Interviewer: The target is a viral KTSC domain-containing protein: MNKQEILNEFRKKQYFAFSFQKADGSVRYALGTNDNEYISKYWNPSKEGGYEEPEDVVRYFDVDANAWRSFRVDRFISMEPY

The starting nanobody, numbered sequentially like the target, is: EVQLVESGGGLVQAGDSLRLSCTASGRTSNIALTAWFRQAPGKEREFVSVIAKLDGSTDYADSVRGRFSISADSAKNTVYLQMNSLKPEDTAVYYCAVSDTDYEDLSYYKELYDHWGQGTQVTVSS

Backbone model:
Amino acid sequence: MNKQEILNEFRKKQYFAFSFQKADGSVRYALGTNDNEYISKYWNPSKEGGYEEPEDVVRYFDVDANAWRSFRVDRFISMEPY
Amino acid sequence: EVQLVESGGGLVQAGDSLRLSCTASGRTSNIALTAWFRQAPGKEREFVSVIAKLDGSTDYADSVRGRFSISADSAKNTVYLQMNSLKPEDTAVYYCAVSDTDYEDLSYYKELYDHWGQGTQVTVSS
């Protein structure tokens, strides 16, 4: 899947499960969220000008870590049941 | 906002050690990565070392691996860079920087860091 296809899957639900290969080669089964009320308990956006995210990376708010994590687009495995 | 203050720079001789400190204040809960970069005169700012908040994992530029060590004291919101066996080539302004996202093996890209300190000068004479 390309980056836009992954992001489209993530937008279908407020909470979404998926899997990817981490940099160390192990697989992470992740639960991400788009729920701004949940995210705001742990993180607040910066008011400063933007930083550029690489095209080959997706970041997501990880519910198990309560923090932003990321994965490379070419290391995405699949959406998971949730 | 996050504010970062570096300290510990100075003038030393080759073979000496220094320890740099980076103390964060403000919205420190947003920090996922803390990194050191350095910039020598006439050169691009380059990656030195990084530490991840969630699991404490570290990485280093090849030029400093084995000589420099990064560590954190979460109680003080402070990250340290221990620099041993200093060489004249290590002369630079050293900057700390933070990111709100753990970019794993991409953490050496300076563009992924959204807050920077003012820098501290390290000068190593031969």

Designer: All structures and effects on binding here come from computation, and none has been measured.

Interviewer: The first step is Y103N, in the binder's CDR3. What happens?

Designer: Predicted affinity increases. The tyrosine rests against the target's V57 and S70, while the smaller asparagine hydrogen-bonds to S70. Next door, the binder's E104 gains salt bridges to target K22 and R28, though a few other contacts lapse. A compact polar residue seems to let this stretch of loop settle better. This becomes the baseline, the best design so far, on which the next change is made.

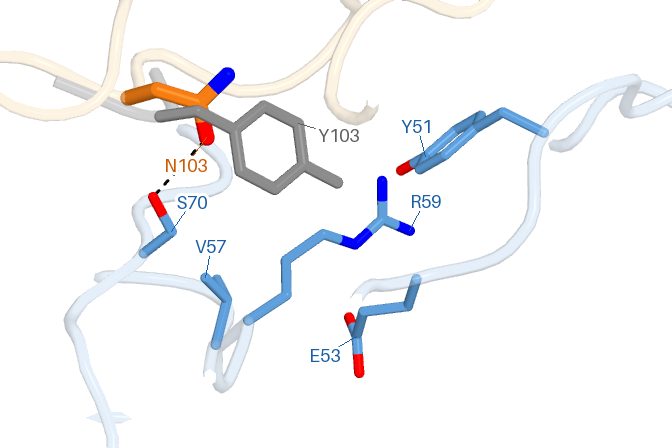
Y103N beside target V57, R59 and S70, with the old side chain in gray, the new one in orange and target residues in blue. The close-ups each come from a single predicted structure, whose polar contacts are dashed; the text counts only contacts that most of the models share.

Interviewer: What about D100E, also in CDR3?

Designer: Predicted affinity stays about the same. Glutamate keeps the hydrogen bond to target W43 but gives up aspartate's close fit against that residue and its salt bridge to target R59. The binder's T101 also loses its hydrogen bond to R59, which suggests these polar links to R59 are dispensable. The baseline keeps D100.

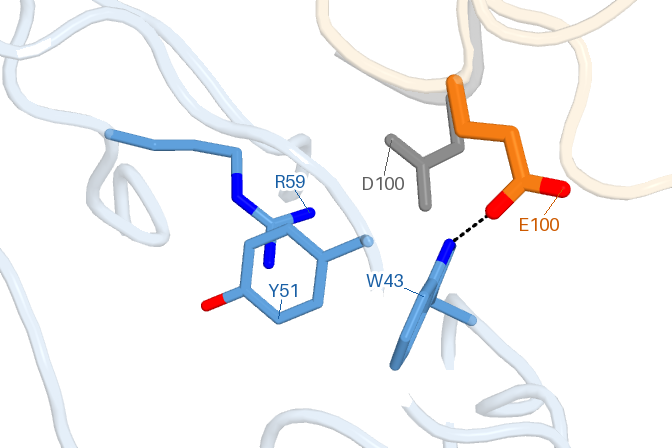
D100E with target W43, Y51 and R59.

Interviewer: And the same substitution further along the loop, D105E?

Designer: There is a large decrease in predicted affinity. Aspartate lies against target A23, hydrogen-bonds to its backbone and forms a salt bridge with target R75. With glutamate, no reliable binding arrangement emerges. The charge is unchanged, so the extra length probably spoils the fit. D105 stays.

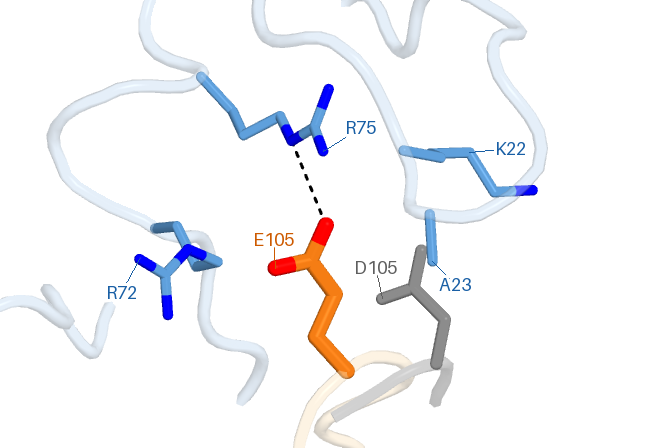
D105E near target K22, A23 and R75.

Interviewer: How does L106R, the next position in CDR3, fare?

Designer: Predicted affinity decreases sharply. Leucine covers a patch formed by the target's V57, S70, F71 and R72. Arginine reaches target D56 for a salt bridge, but leaves S70 and F71 and puts its positive charge near R72. Lost nonpolar contact and charge repulsion likely outweigh the new ion pair, so leucine remains.

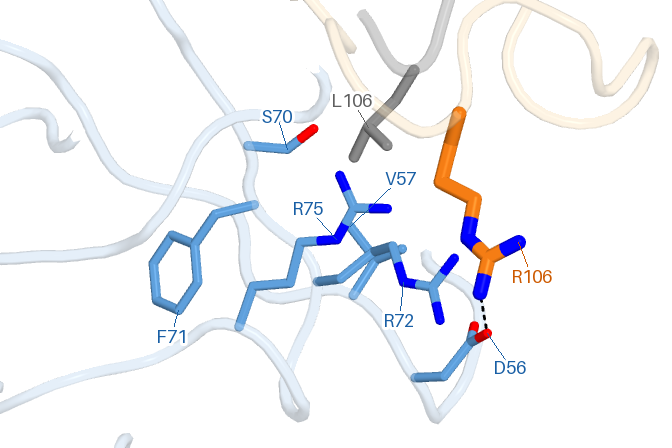
L106R among target D56, V57, S70, F71 and R72.

Interviewer: This step combines D100G and L112I, both in CDR3. What is the result?

Designer: Together they bring a steep decrease in predicted affinity. In the baseline, D100 engages target W43 and R59, and L112 sits against target P54 and V57. The variant has no dependable modelled pose. Glycine removes a side chain and loosens the backbone, while isoleucine moves a branch closer to the backbone. Either could be responsible, and neither is kept.

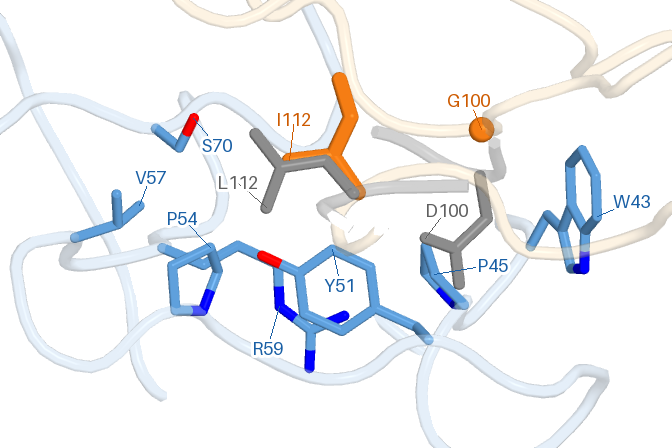
D100G and L112I with target W43, P54, V57 and R59.

Interviewer: What does T101V do in CDR3?

Designer: It increases predicted affinity. Valine has nearly threonine's shape, with a methyl in place of the hydroxyl. It keeps the contacts with target R59, W68 and R69, while the hydrogen bond to R59 disappears, as does the salt bridge from binder D100 to R59. The tryptophan and the carbon stems of the arginines plausibly favor a nonpolar neighbor. V101 joins the baseline.

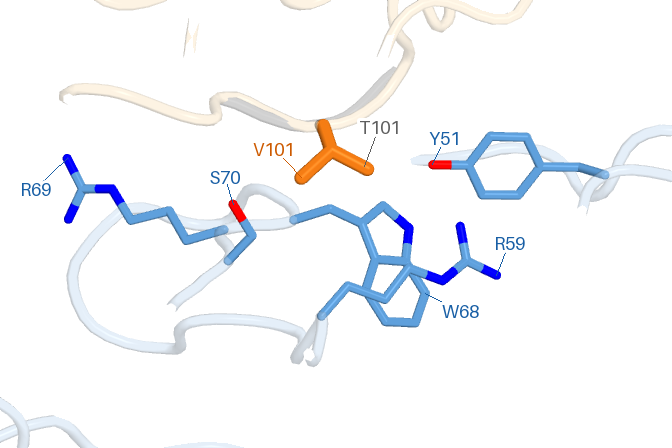
T101V against target R59, W68 and R69.

Interviewer: Over in CDR1, what comes of N30L?

Designer: Predicted affinity decreases by a wide margin. Asparagine nestles against target W43 and N44 and hydrogen-bonds to the N44 backbone. Leucine is similar in size but its side chain cannot make that bond, which may be why the complex can no longer be placed with confidence. The change is dropped.

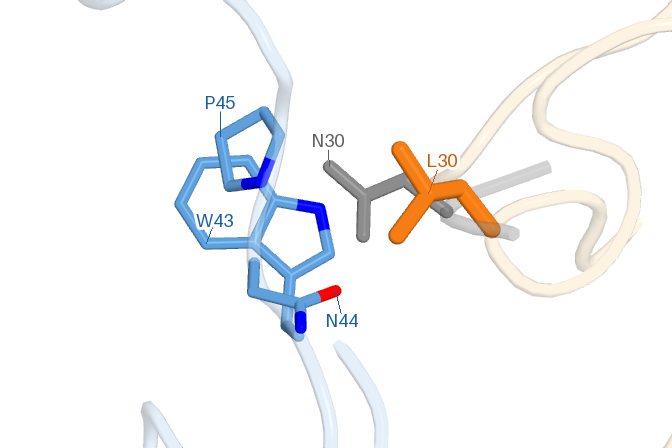
N30L beside target W43, N44 and P45.

Interviewer: And N30Q together with D102L in CDR3?

Designer: The pair decreases predicted affinity greatly. Glutamine preserves asparagine's contacts, and leucine keeps the backbone hydrogen bond from position 102 to target W68 while adding contact with target R69. However, the binder's E104 loses touch with target K22 and R69. Removing an acid near this basic surface could hurt, as could lengthening residue 30, and this step cannot separate the two. The baseline stands.

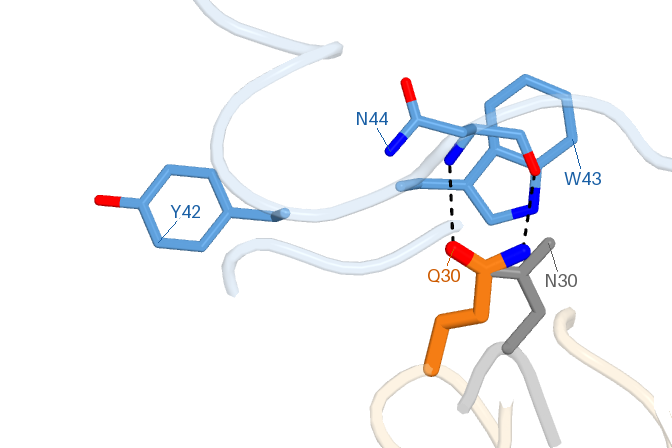
N30Q with target Y42, W43 and N44.

Interviewer: What about A32Q, in CDR1?

Designer: Here predicted affinity increases. Alanine makes no lasting contact with the target, whereas glutamine reaches target A67. The binder's L54, in CDR2, now meets A67 too, and binder D102 gains a salt bridge to target R69, although V101 slips away from target R59. The longer side chain appears to fill unused space. Q32 is carried forward.

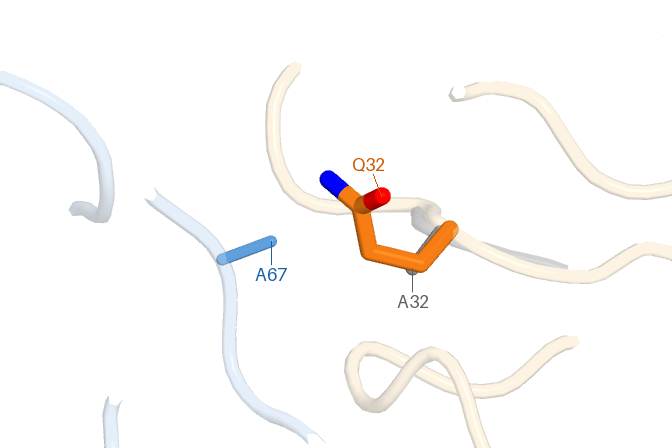
A32Q next to target A67.

Interviewer: Back in CDR3, how does L112E turn out?

Designer: The decrease in predicted affinity is large. Leucine lies against the rings of target Y51 and P54. Glutamate trades that for a hydrogen bond to Y51, the binder shifts, and its L106 comes away from target S70, F71 and R72. A nonpolar residue here may help hold the whole loop in position. L112 is retained.

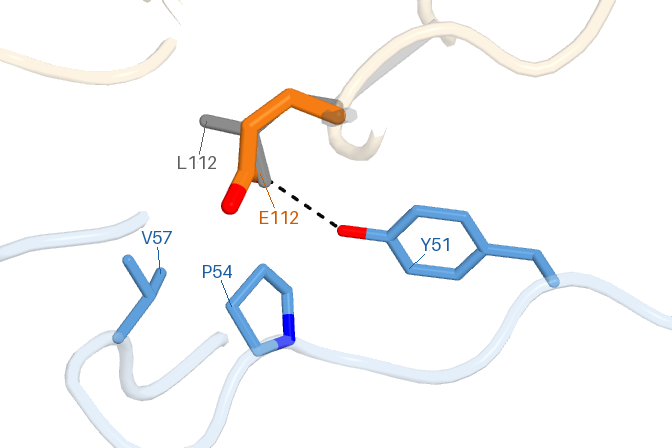
L112E near target Y51, P54 and V57.

Interviewer: N103Y restores the original tyrosine in the current baseline. What follows?

Designer: Predicted affinity decreases substantially. Tyrosine touches target V57 and S70 and hydrogen-bonds to target Y51, but asparagine's bond to S70 is gone. So are the salt bridges from binder D102 to target R69 and from binder E104 to target K22. As in the first step, the ring seems to come at the expense of its acidic neighbors. Asparagine stays.

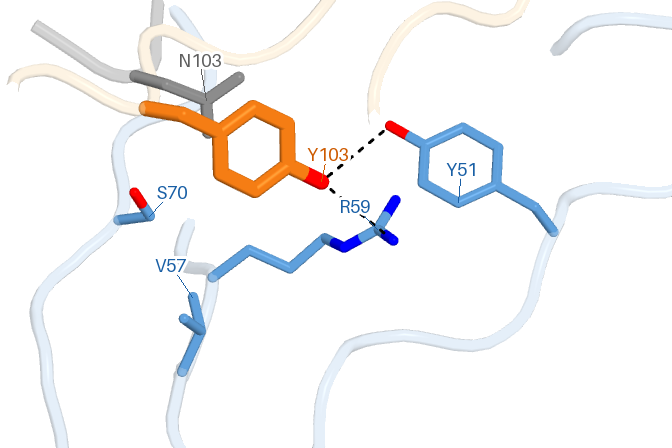
N103Y with target Y51, V57 and S70.

Interviewer: What happens with V101P?

Designer: Predicted affinity decreases steeply. Valine fits against target W68 and R69, but proline yields no trustworthy pose. Its ring restricts the backbone and removes the amide hydrogen, which could distort the loop just where binder D102 pairs with the W68 backbone. The baseline is unchanged.

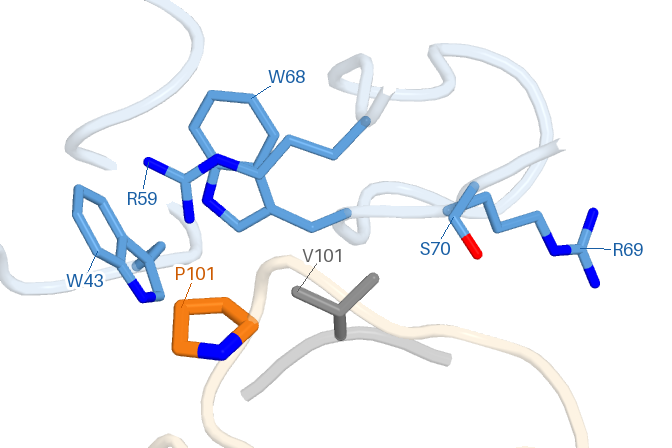
V101P, laid onto the earlier design's pose, with target R59, W68 and R69.

Interviewer: And V101I?

Designer: That also gives a large decrease in predicted affinity. Isoleucine keeps target W68 and R69 and adds Y51, yet binder E104 loses its contact and salt bridge with R69, and binder L54 leaves target A67. One extra carbon may be enough to nudge the neighbors out of place. Valine is kept.

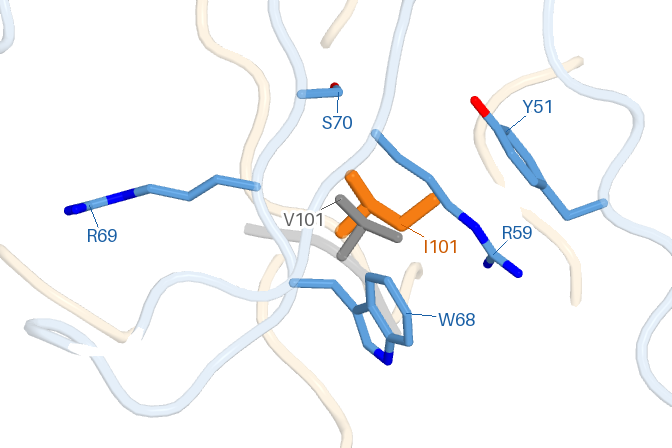
V101I among target Y51, W68 and R69.

Interviewer: How about V101S?

Designer: Predicted affinity decreases, though less severely. Serine still touches target W68 but no longer R69, and binder L54 again leaves target A67. Serine is probably too small and polar for the site. Of the residues tried here, valine seems to match both its size and its chemistry best, and it remains in the baseline.

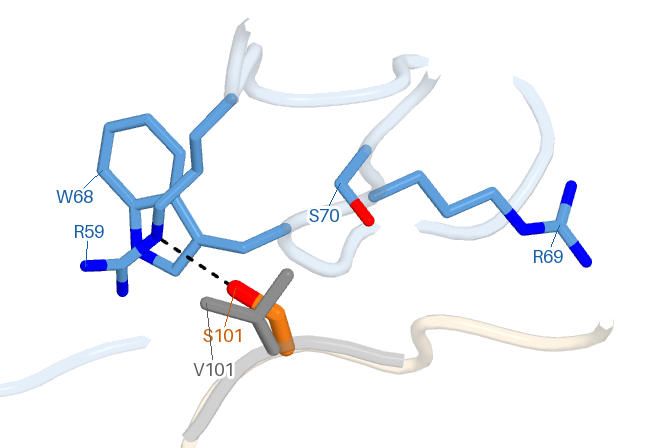
V101S beside target W68 and R69.

Interviewer: What is the effect of Y109R with D114S, both in CDR3?

Designer: Predicted affinity increases with this pair. Position 109 swaps tyrosine's hydrogen bond to target R72 for arginine's salt bridge to target D56. Serine at 114 touches target Y51, as aspartate does. Elsewhere, binder D100 gains contact with target W43, while binder L106 loses target S70. The new ion pair is a plausible contributor, especially as L106 remains to cover most of its patch, but neither change is tested alone. Both enter the baseline.

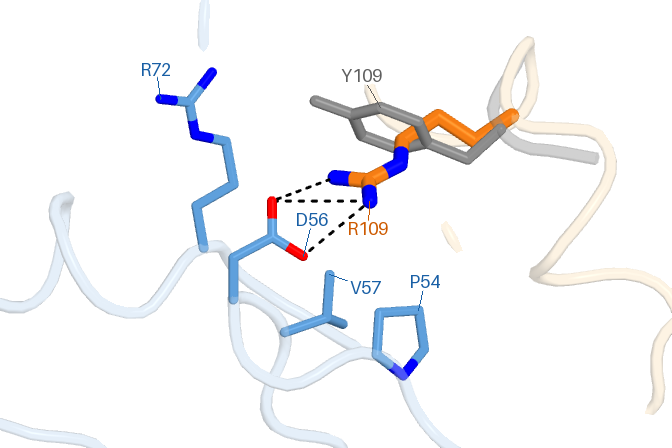
Y109R with target D56 and R72.

Interviewer: And D105A?

Designer: It decreases predicted affinity. Alanine still touches target A23, but cannot supply aspartate's hydrogen bond to that backbone or its salt bridge to target R75. Binder E104 picks up a bond to the A23 backbone and loses its salt bridges to target K22 and R28, and binder D102 loses its own to target R69. Taken with D105E, this suggests the site needs both the charge and the short reach of aspartate. D105 stays.

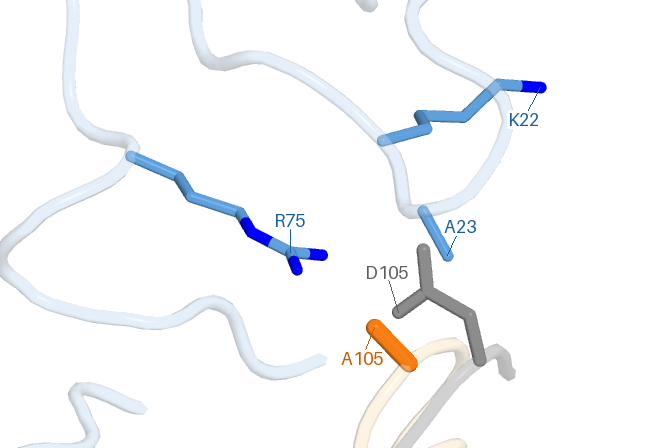
D105A near target K22, A23 and R75.

Interviewer: Which design comes out best overall?

Designer: The one carrying A32Q, T101V, Y103N, Y109R and D114S. Its predicted affinity is far higher than the starting design's, and its interface is modelled with confidence. Its sequence is: EVQLVESGGGLVQAGDSLRLSCTASGRTSNIQLTAWFRQAPGKEREFVSVIAKLDGSTDYADSVRGRFSISADSAKNTVYLQMNSLKPEDTAVYYCAVSDVDNEDLSYRKELYSHWGQGTQVTVSS

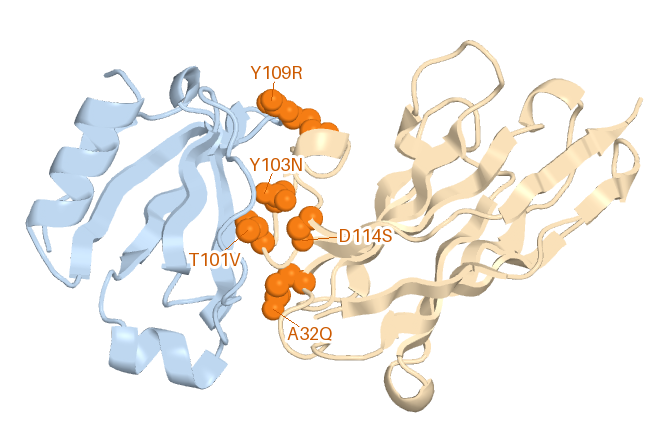
The whole final complex, with the target in pale blue, the binder in pale orange and the side chains that differ from the start as orange spheres.

Interviewer: So what does this target want from a binder?

Designer: The predictions favor a closely fitted CDR3 that presents acids to the target's basic residues. Binder D102 pairs with target R69, binder E104 with K22, R28 and R69, and binder D105 with R75. Between them, a small polar N103 bonds to target S70. Positive charge fits at binder position 109, facing target D56, although it is only tested alongside D114S.

Nonpolar side chains of the right size complete the loop: valine at 101 against target W68 and R69, leucine at 106 against V57, F71 and R72, and leucine at 112 against P54. At binder position 100, either acid can hydrogen-bond to target W43. In CDR1, the predictions favor asparagine at 30, bonding to the target's N44 backbone, and glutamine at 32, reaching A67.

They argue against charge at binder positions 106 and 112, tyrosine at 103, leucine at 30, and lengthening or removing the acid at 105. At 101, proline, extra bulk and a small polar residue are all disfavored. A new hydrogen bond or salt bridge is a poor trade in these predictions when it displaces the contacts around it.